# Shaping a minibinder against an iridovirus macro domain

Our starting design was a 76-residue minibinder that laid its second and third helices across a surface made mostly of loops. That surface belonged to a macro domain-containing protein from Iridoviridae.

Target sequence: MITEIKGDITKVKCDYICQQNNCIAVKPHGLSLTIAREMGVCPYSRRRADGKKNLAIEEDRPPLGRILTEKSPFKDVHVICMFAQYSYGTPQSQYYYSRDETYKTREEAFKKCLYRINKRVKKDAKIAFPKYIGCGLASGDWNNYLSMIEEFAVDRDVIIVEYDK

Starting design: MVKEKLREIFKEAVKKLPKDPDMIEVLMAASDLLQEQFGLSEEEFVKAQKEGIKELEEIYRKSKETGISFSELLDQ

The predicted pose of the binder on its target:
């Protein structure tokens, strides 16, 4: 079941808050920066920089489709980091090393992340997703992402949070 | 409309960046400016981001094809 609300996802009463993160950056931006500041969870800060630009060494890049779940040190909620895009920006971003990334491979990775959440998180947990996840600067198609979340939410308690502040 | 203002927003974003910024640097700075300067709903903001991406992709593609710098094309 999906409940849609307006508000600030970092303040929603739930068990898990999801974000989409890329695999290569060493610095957060946008929502991931807000989550780092407000929730104290940042997968980018664990990555060692490979020289000059916003780029992690290869050993520190999580595989596409994997998740990382961490409890916030500030609030009684966990953050699920969904590694559902390899590079930041659009699939053809000049900062990524791989030319194989497409909008379709990102959607496939998002579905793999949902599969892992489904296996690791109890069915009675309340899980929040930001509206337009994967769709801002990553430029994904919200209809496709919403469709995947709807399938995931058939037997789960899901909140979609539209930013209103 | 926000579309008509995109070129002005890109010009403002570029002033705050090193020379010859890449497309993502411009998009991130422009996105911050859009969020700061306009009272957009999240739906309007995401739509503006998508429109901005399309505009910048075309300018950068044209720059690659012609050898004309991004800054020169932006001023056209």
């Amino acid at each position: 079941m999906i409940t849609e609300i307006k508000g600030d996802i970092t303040k929603v009463k739930c068990d898990y808050i999801c974000q989409q993160n890329n695999c290569i950056a060493v610095k957060p931006h946008g929502l991931s920066l807000t989550i780092a500041r407000e929730m104290g969870v940042c997968p980018y800060s664990r990555r060692r920089a490979d020289g000059k630009k916003n780029l992690a060494i290869e050993e520190d890049r999580p595989p596409l489709g994997r998740i990382l779940t961490e409890k916030s040190p500030f609030k009684d909620v966990h953050v699920i980091c969904m590694f559902a895009q390899y590079s930041y920006g659009t699939p053809q971003s000049q900062y990524y090393y791989s030319r194989d990334e497409t909008y379709k491979t990102r959607e496939e990775a998002f579905k793999k992340c949902l599969y892992r959440i489904n296996k690791r998180v109890k069915k009675d947990a309340k899980i929040a997703f930001p509206k337009y996840i994967g769709c801002g600067l990553a430029s994904g198609d919200w209809n496709n992402y919403l469709s995947m979340i709807e399938e995931f939410a058939v037997d789960r308690d899901v909140i979609i949070v539209e930013y209103d502040k | 409309m926000v579309k008509e203002k995109l070129r002005e927003i890109f010009k403002e974003a570029v002033k705050k960046l090193p020379k010859d910024p890449d497309m993502i640097e411009v998009l991130m700075a422009a996105s911050d400016l859009l969020q700061e300067q306009f009272g957009l709903s999240e739906e309007e903001f995401v739509k503006a981001q998508k429109e901005g991406i399309k505009e910048l992709e075309e300018i950068y593609r044209k720059s690659k094809e012609t050898g004309i710098s991004f800054s020169e094309l932006l001023d056209q």

On the binder's second helix, Ile24 rested against target Tyr88 and Tyr95, Ser31 against Leu137, and Met28 and Asp32 met His29. The third helix ran from Glu42, beside target Tyr132 and Tyr163, past the target's Gly136 to Gly140 loop, to Ile53, beside target Thr90 and Leu137.

Every structure and binding effect here was computed, and none was measured at the bench. Substitutions always refer to the binder.

## 1. M1S, I24E, S31D and E42Q

Basically, M1S, I24E, S31D and E42Q pushed predicted binding upward. The pose shifted, and Glu24 gave up target Tyr95 for a hydrogen bond to Asn54. Asp31 took over from binder Asp32 in bonding to target His29. Gln42 kept the bond to target Tyr163's backbone and added Lys131's, while Ser1 made no lasting contact.

Better polar pairing may have helped, though no single substitution could take the credit. This candidate became the running best.

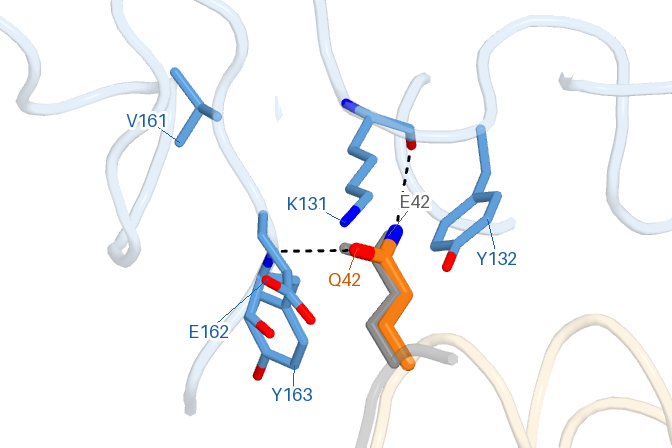
E42Q is shown near target Lys131, Tyr132 and Tyr163, with the old side chain gray, the new one orange and target residues blue. In every panel, a dashed line is a polar contact in that particular model; some don't hold up in repeat predictions, and the text doesn't count them.

## 2. E57M

With E57M, the binder was predicted to grip the target worse. Glu57, on the third helix, had hydrogen-bonded to target Thr90 and Ser93, whereas methionine only leaned on Gln92. Binder Glu24 also lost target Asn54. The inference was that those target hydroxyls preferred a polar partner, and Glu57 stayed.

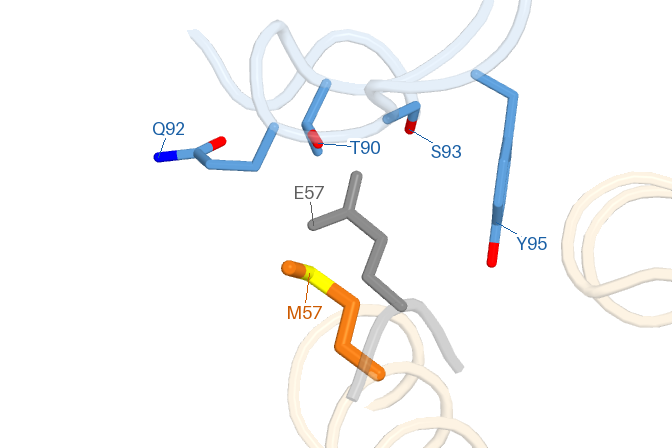
E57M is shown with target Thr90, Gln92 and Ser93.

## 3. D22Y, Q42W, E43W and Q49I

Predicted binding, given D22Y, Q42W, E43W and Q49I, dropped sharply, and no reliable complex emerged. In the running best, binder Asp22 had formed a salt bridge with target Lys53, Gln42 had bonded to target backbone, Glu43 had grazed Tyr132, and Gln49 had lain against Gly136 and Leu137. Lost polar groups or added bulk could have been responsible. We kept none of them.

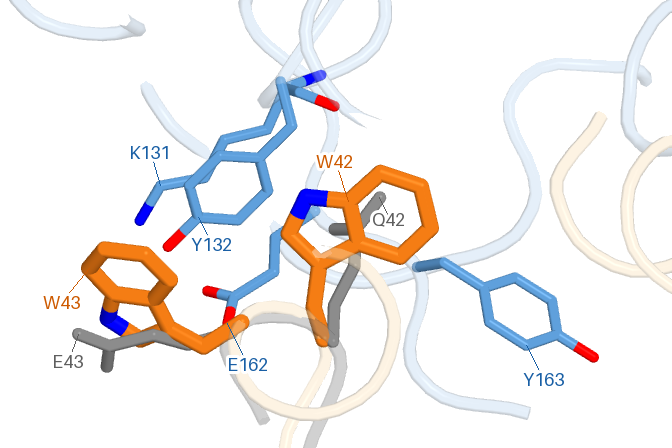
Q42W and E43W are laid onto the earlier pose beside target Lys131, Tyr132 and Tyr163.

## 4. Q42R

Q42R versus the running best gave a large predicted advantage to the running best. This substitution alone left the binder without a credible pose. Glutamine's amide can both donate and accept hydrogen bonds, which suited the backbone of target Lys131 and Tyr163. Arginine, longer and only a donor, probably could not fit that arrangement, so Gln42 stayed.

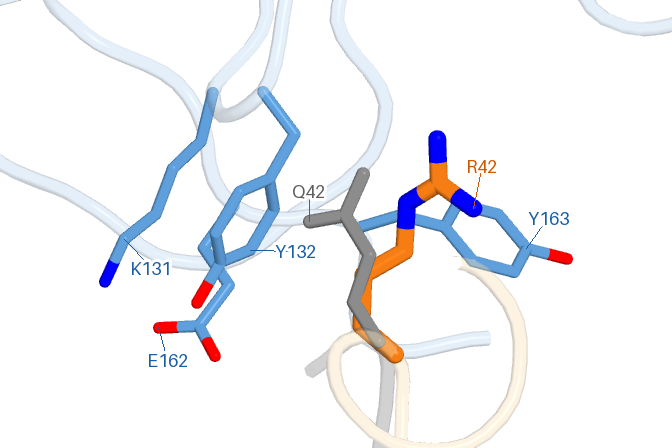
Q42R is laid onto the earlier pose beside target Lys131, Glu162 and Tyr163.

## 5. K54F

Our calculations indicated that K54F strongly favored complex formation. Lys54, on the third helix, had made no persistent contact, but phenylalanine settled against target Thr90 and Ser139. Hydrogen bonds also appeared from binder Glu57 to Thr90's backbone and from binder Gln35's backbone to target Lys165.

The ring plausibly covered surface that a flexible, charged lysine had left unused. This candidate became the running best.

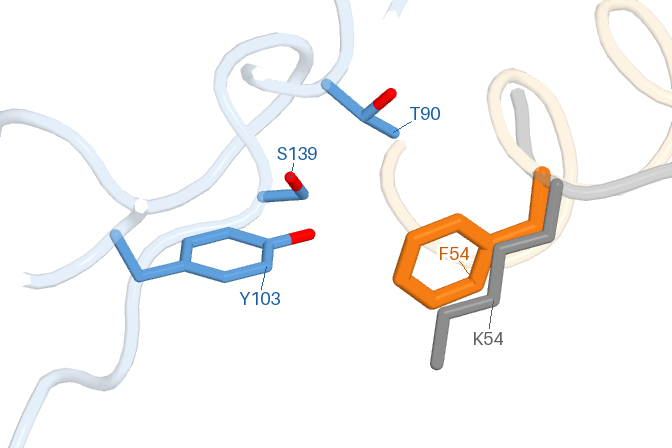
K54F is shown with target Thr90, Tyr103 and Ser139.

## 6. D32T

D32T likely left complex formation about unchanged. Aspartate and threonine alike only brushed target His29, suggesting that this second-helix position had become peripheral. Binder Met28 gained target Tyr88, while the link to Lys165 disappeared. We kept Asp32.

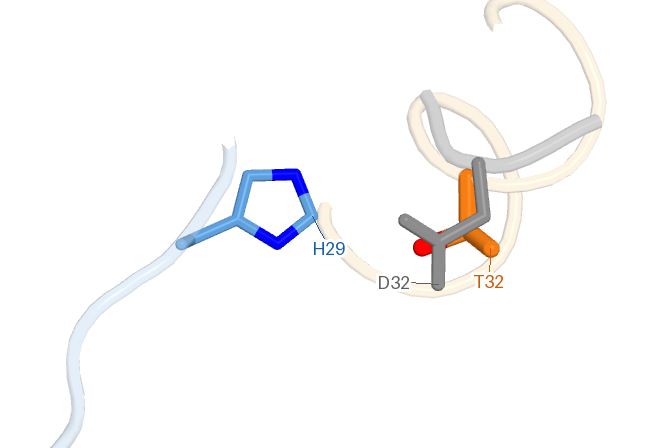
D32T is shown beside target His29.

## 7. E24V, L27Y and V46I

Basically, E24V, L27Y and V46I pushed computed binding steeply downward. Val24 still touched target Tyr88 and Tyr95 but no longer reached Asn54. Tyr27 met target Leu137, as leucine had, and Ile46 stayed on Tyr132 while trading Cys135 for Gly136.

Binder Glu43 and Tyr60 also lost their tyrosine partners on the target. Larger side chains at 27 and 46 may have disturbed the fit, but the cause was not isolated. The candidate was dropped.

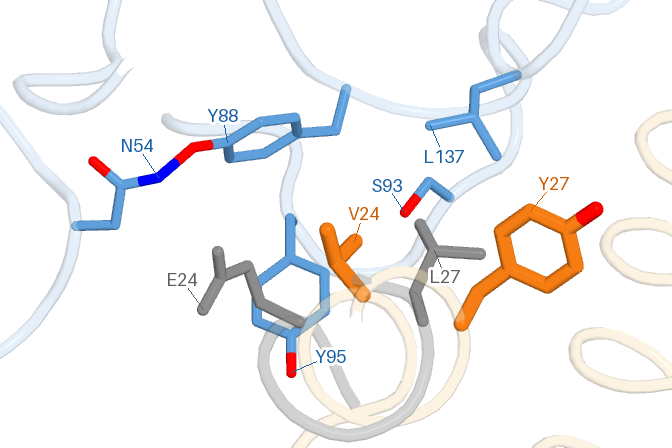
E24V and L27Y are shown with target Asn54, Tyr88, Tyr95 and Leu137.

## 8. E24A, L27M, I53L and E57I

With E24A, L27M, I53L and E57I, the modelled grip was far worse, and the binder could not be placed with confidence. The substitutions removed the carboxylates that had bonded to target Asn54 and Thr90, and reshaped the side chains facing Leu137 and Gly89. Losing polar contacts on both helices was a plausible cause, and the running best stood.

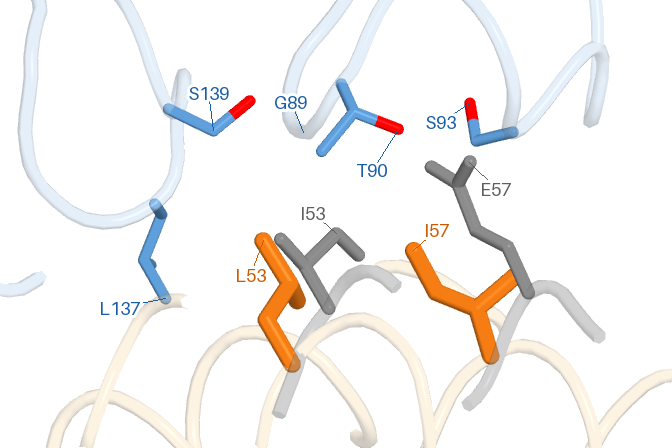
E57I and I53L are shown with target Gly89, Thr90 and Ser93.

## 9. I53S

Predicted binding, given I53S, stayed roughly level. Isoleucine had rested on target Gly89 and Thr90, whereas serine hydrogen-bonded to the backbone of Leu137. A polar contact apparently made up for the lost packing, so this site seemed open to either chemistry. With no clear gain, Ile53 remained.

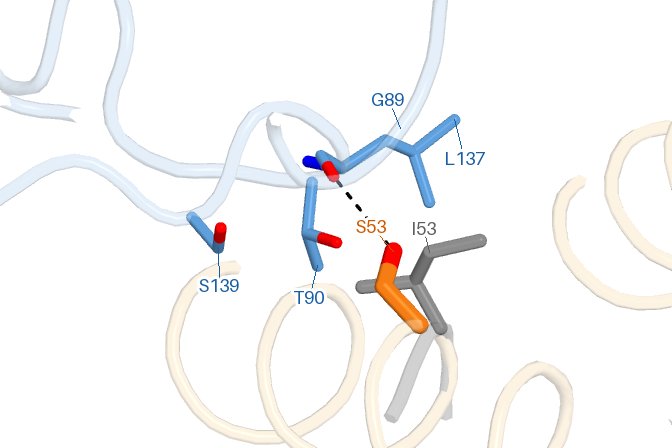
I53S is shown with target Gly89, Thr90 and Leu137.

## 10. E25D, D32T and I53S

E25D, D32T and I53S versus the running best gave the running best a wide predicted lead. Position 25 had no stable target contact before or after, Thr32 skimmed target His29, and Ser53 again bonded to Leu137's backbone. Binder Glu57 lost its bond to target Thr90's backbone, and Met23 moved from Tyr95 to Ser93.

D32T and I53S had each been neutral alone, so suspicion fell on E25D or the combination. Aspartate favors helices less than glutamate, but the contacts did not explain so large a fall. Nothing was carried forward.

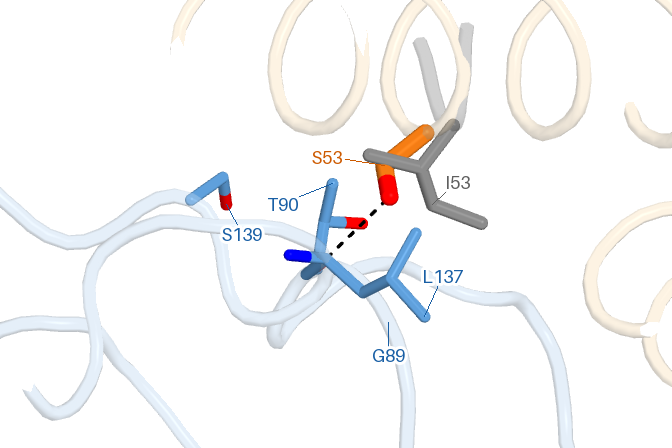
I53S is shown in this candidate with target Thr90, Leu137 and Ser139.

## 11. M28E, D31N, E43D and E57D

Our calculations indicated that M28E, D31N, E43D and E57D strongly disfavored complex formation, yielding no trustworthy pose. Beside target His29, Met28 had supplied nonpolar packing and Asp31 a hydrogen bond, and these substitutions altered the charge of both. The acids facing target Tyr132 and Thr90 were also shortened. Any of these might have contributed, and the candidate was set aside.

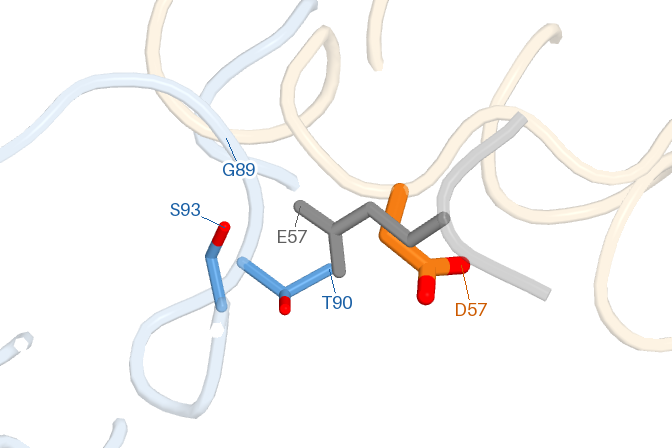
E57D is laid onto the earlier pose beside target Gly89, Thr90 and Ser93.

## 12. E24K, K50M and Y60Q

E24K, K50M and Y60Q likely disfavored complex formation by a wide margin, as no convincing arrangement was found. E24K reversed the charge beside target Asn54, K50M removed the amine suited to bonding with Gly140's backbone, and Y60Q removed the ring that had lain on Tyr95. Their effects could not be separated, and the running best stayed.

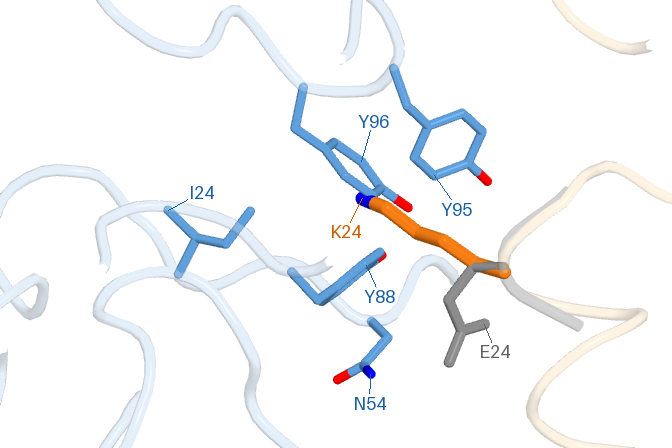
E24K is laid onto the earlier pose beside target Asn54, Tyr88 and Tyr95.

## 13. M28L, K50R and E57Y

Basically, M28L, K50R and E57Y pushed expected binding far downward, leaving the pose uncertain. Leucine introduced branching beside target His29, arginine enlarged the charged group at Ser139 and Gly140, and tyrosine replaced the acid bonded to Thr90. The ring fitted the idea that hydrophobic bulk was unwelcome at 57, without proving it. We kept none of these.

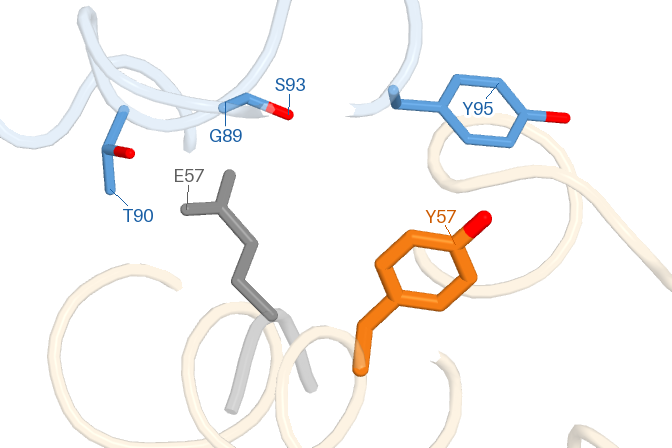
E57Y is laid onto the earlier pose beside target Thr90, Ser93 and Tyr95.

## 14. M23H, E55M and E57D

With M23H, E55M and E57D, the binder was predicted to grip the target better. Met23 had lain on target Tyr95, whereas histidine hydrogen-bonded to Tyr88 and touched Ser93. Binder Leu27 and the backbone of Glu24 also engaged Tyr88. Asp57 gave up target Thr90's backbone but bonded to the Thr90 and Ser93 side chains, and position 55 stayed out of steady contact.

The closer fit around Tyr88 may have driven the gain, although no substitution was tested alone. Evidently E57D, also present in candidate 11, could be accommodated. This became the running best.

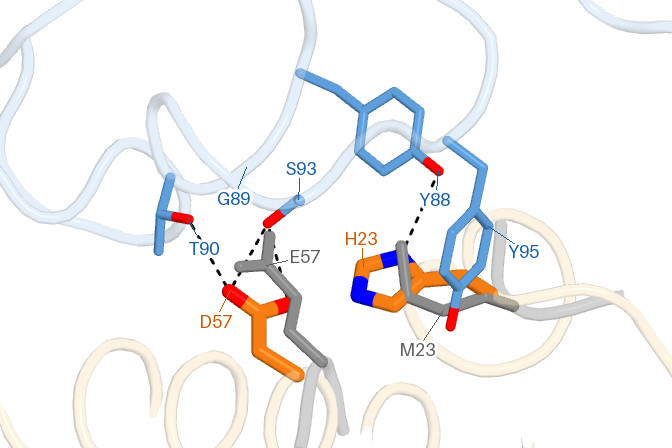
E57D and M23H are shown with target Tyr88, Thr90 and Ser93.

## 15. E24Q

Computed binding, given E24Q, held about level. Glutamine lost the hydrogen bond to target Asn54 but kept the packing against Asn54 and Tyr88, along with the backbone bond to Tyr88. The side chain's reach therefore seemed to matter more than its negative charge. Glu24 was retained.

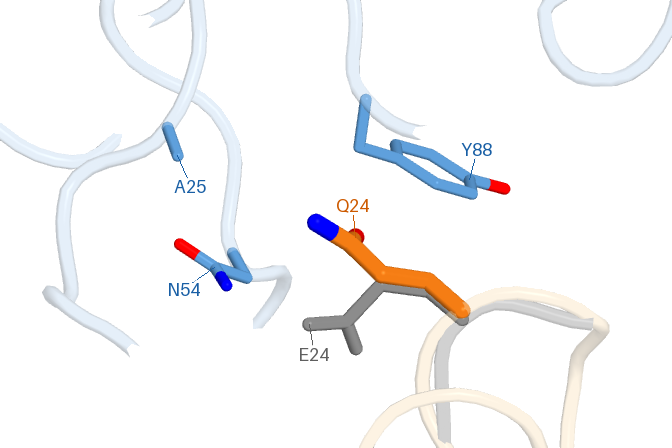
E24Q is shown with target Asn54 and Tyr88.

## 16. M28G

M28G versus the running best left the running best far ahead in predicted binding. Methionine had packed against target His29 and Tyr88, while glycine scarcely reached His29. Binder His23 and Glu24 lost their hydrogen bonds to Tyr88 too. Removing the side chain probably left a gap, and glycine may also have loosened the helix. Met28 stayed.

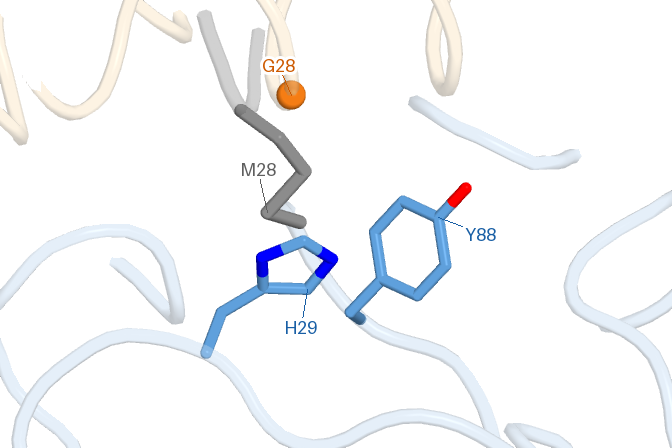
M28G is shown with target His29 and Tyr88.

## What this target wanted from a binder

The best design overall was candidate 14, carrying M1S, M23H, I24E, S31D, E42Q, K54F, E55M and E57D. It had a confidently modelled interface and was predicted to bind far better than the start.

Final design: SVKEKLREIFKEAVKKLPKDPDHEEVLMAADDLLQEQFGLSQEEFVKAQKEGIFMLDEIYRKSKETGISFSELLDQ

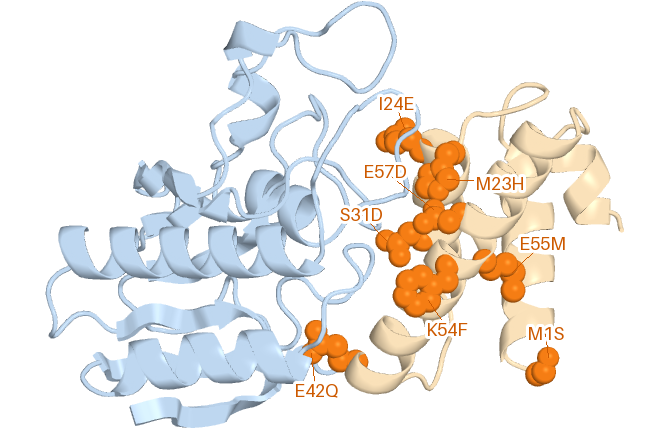
The whole final complex is shown with the target pale blue, the binder pale orange and side chains that differ from the start as orange spheres.

On the binder's second helix, the predictions favored a cluster around target Tyr88 and His29: a hydrogen-bonding histidine at 23, a long polar glutamate or glutamine at 24, nonpolar Leu27 and Met28, and an aspartate at 31.

On the third helix, they favored glutamine at 42 for the target's exposed backbone, an aromatic ring at 54 over target Thr90 and Ser139, and an acid at 57 for Thr90 and Ser93. Binder Val46, Gln49 and Lys50 lined the target's loop from Cys135 to Gly140, though none was tested alone.

The clearest things to avoid were arginine at 42, glycine at 28 and, less severely, methionine at 57. Positions 32 and 53 each tolerated a small polar substitution, but the predictions warned against assuming that individually neutral substitutions stay harmless alongside others.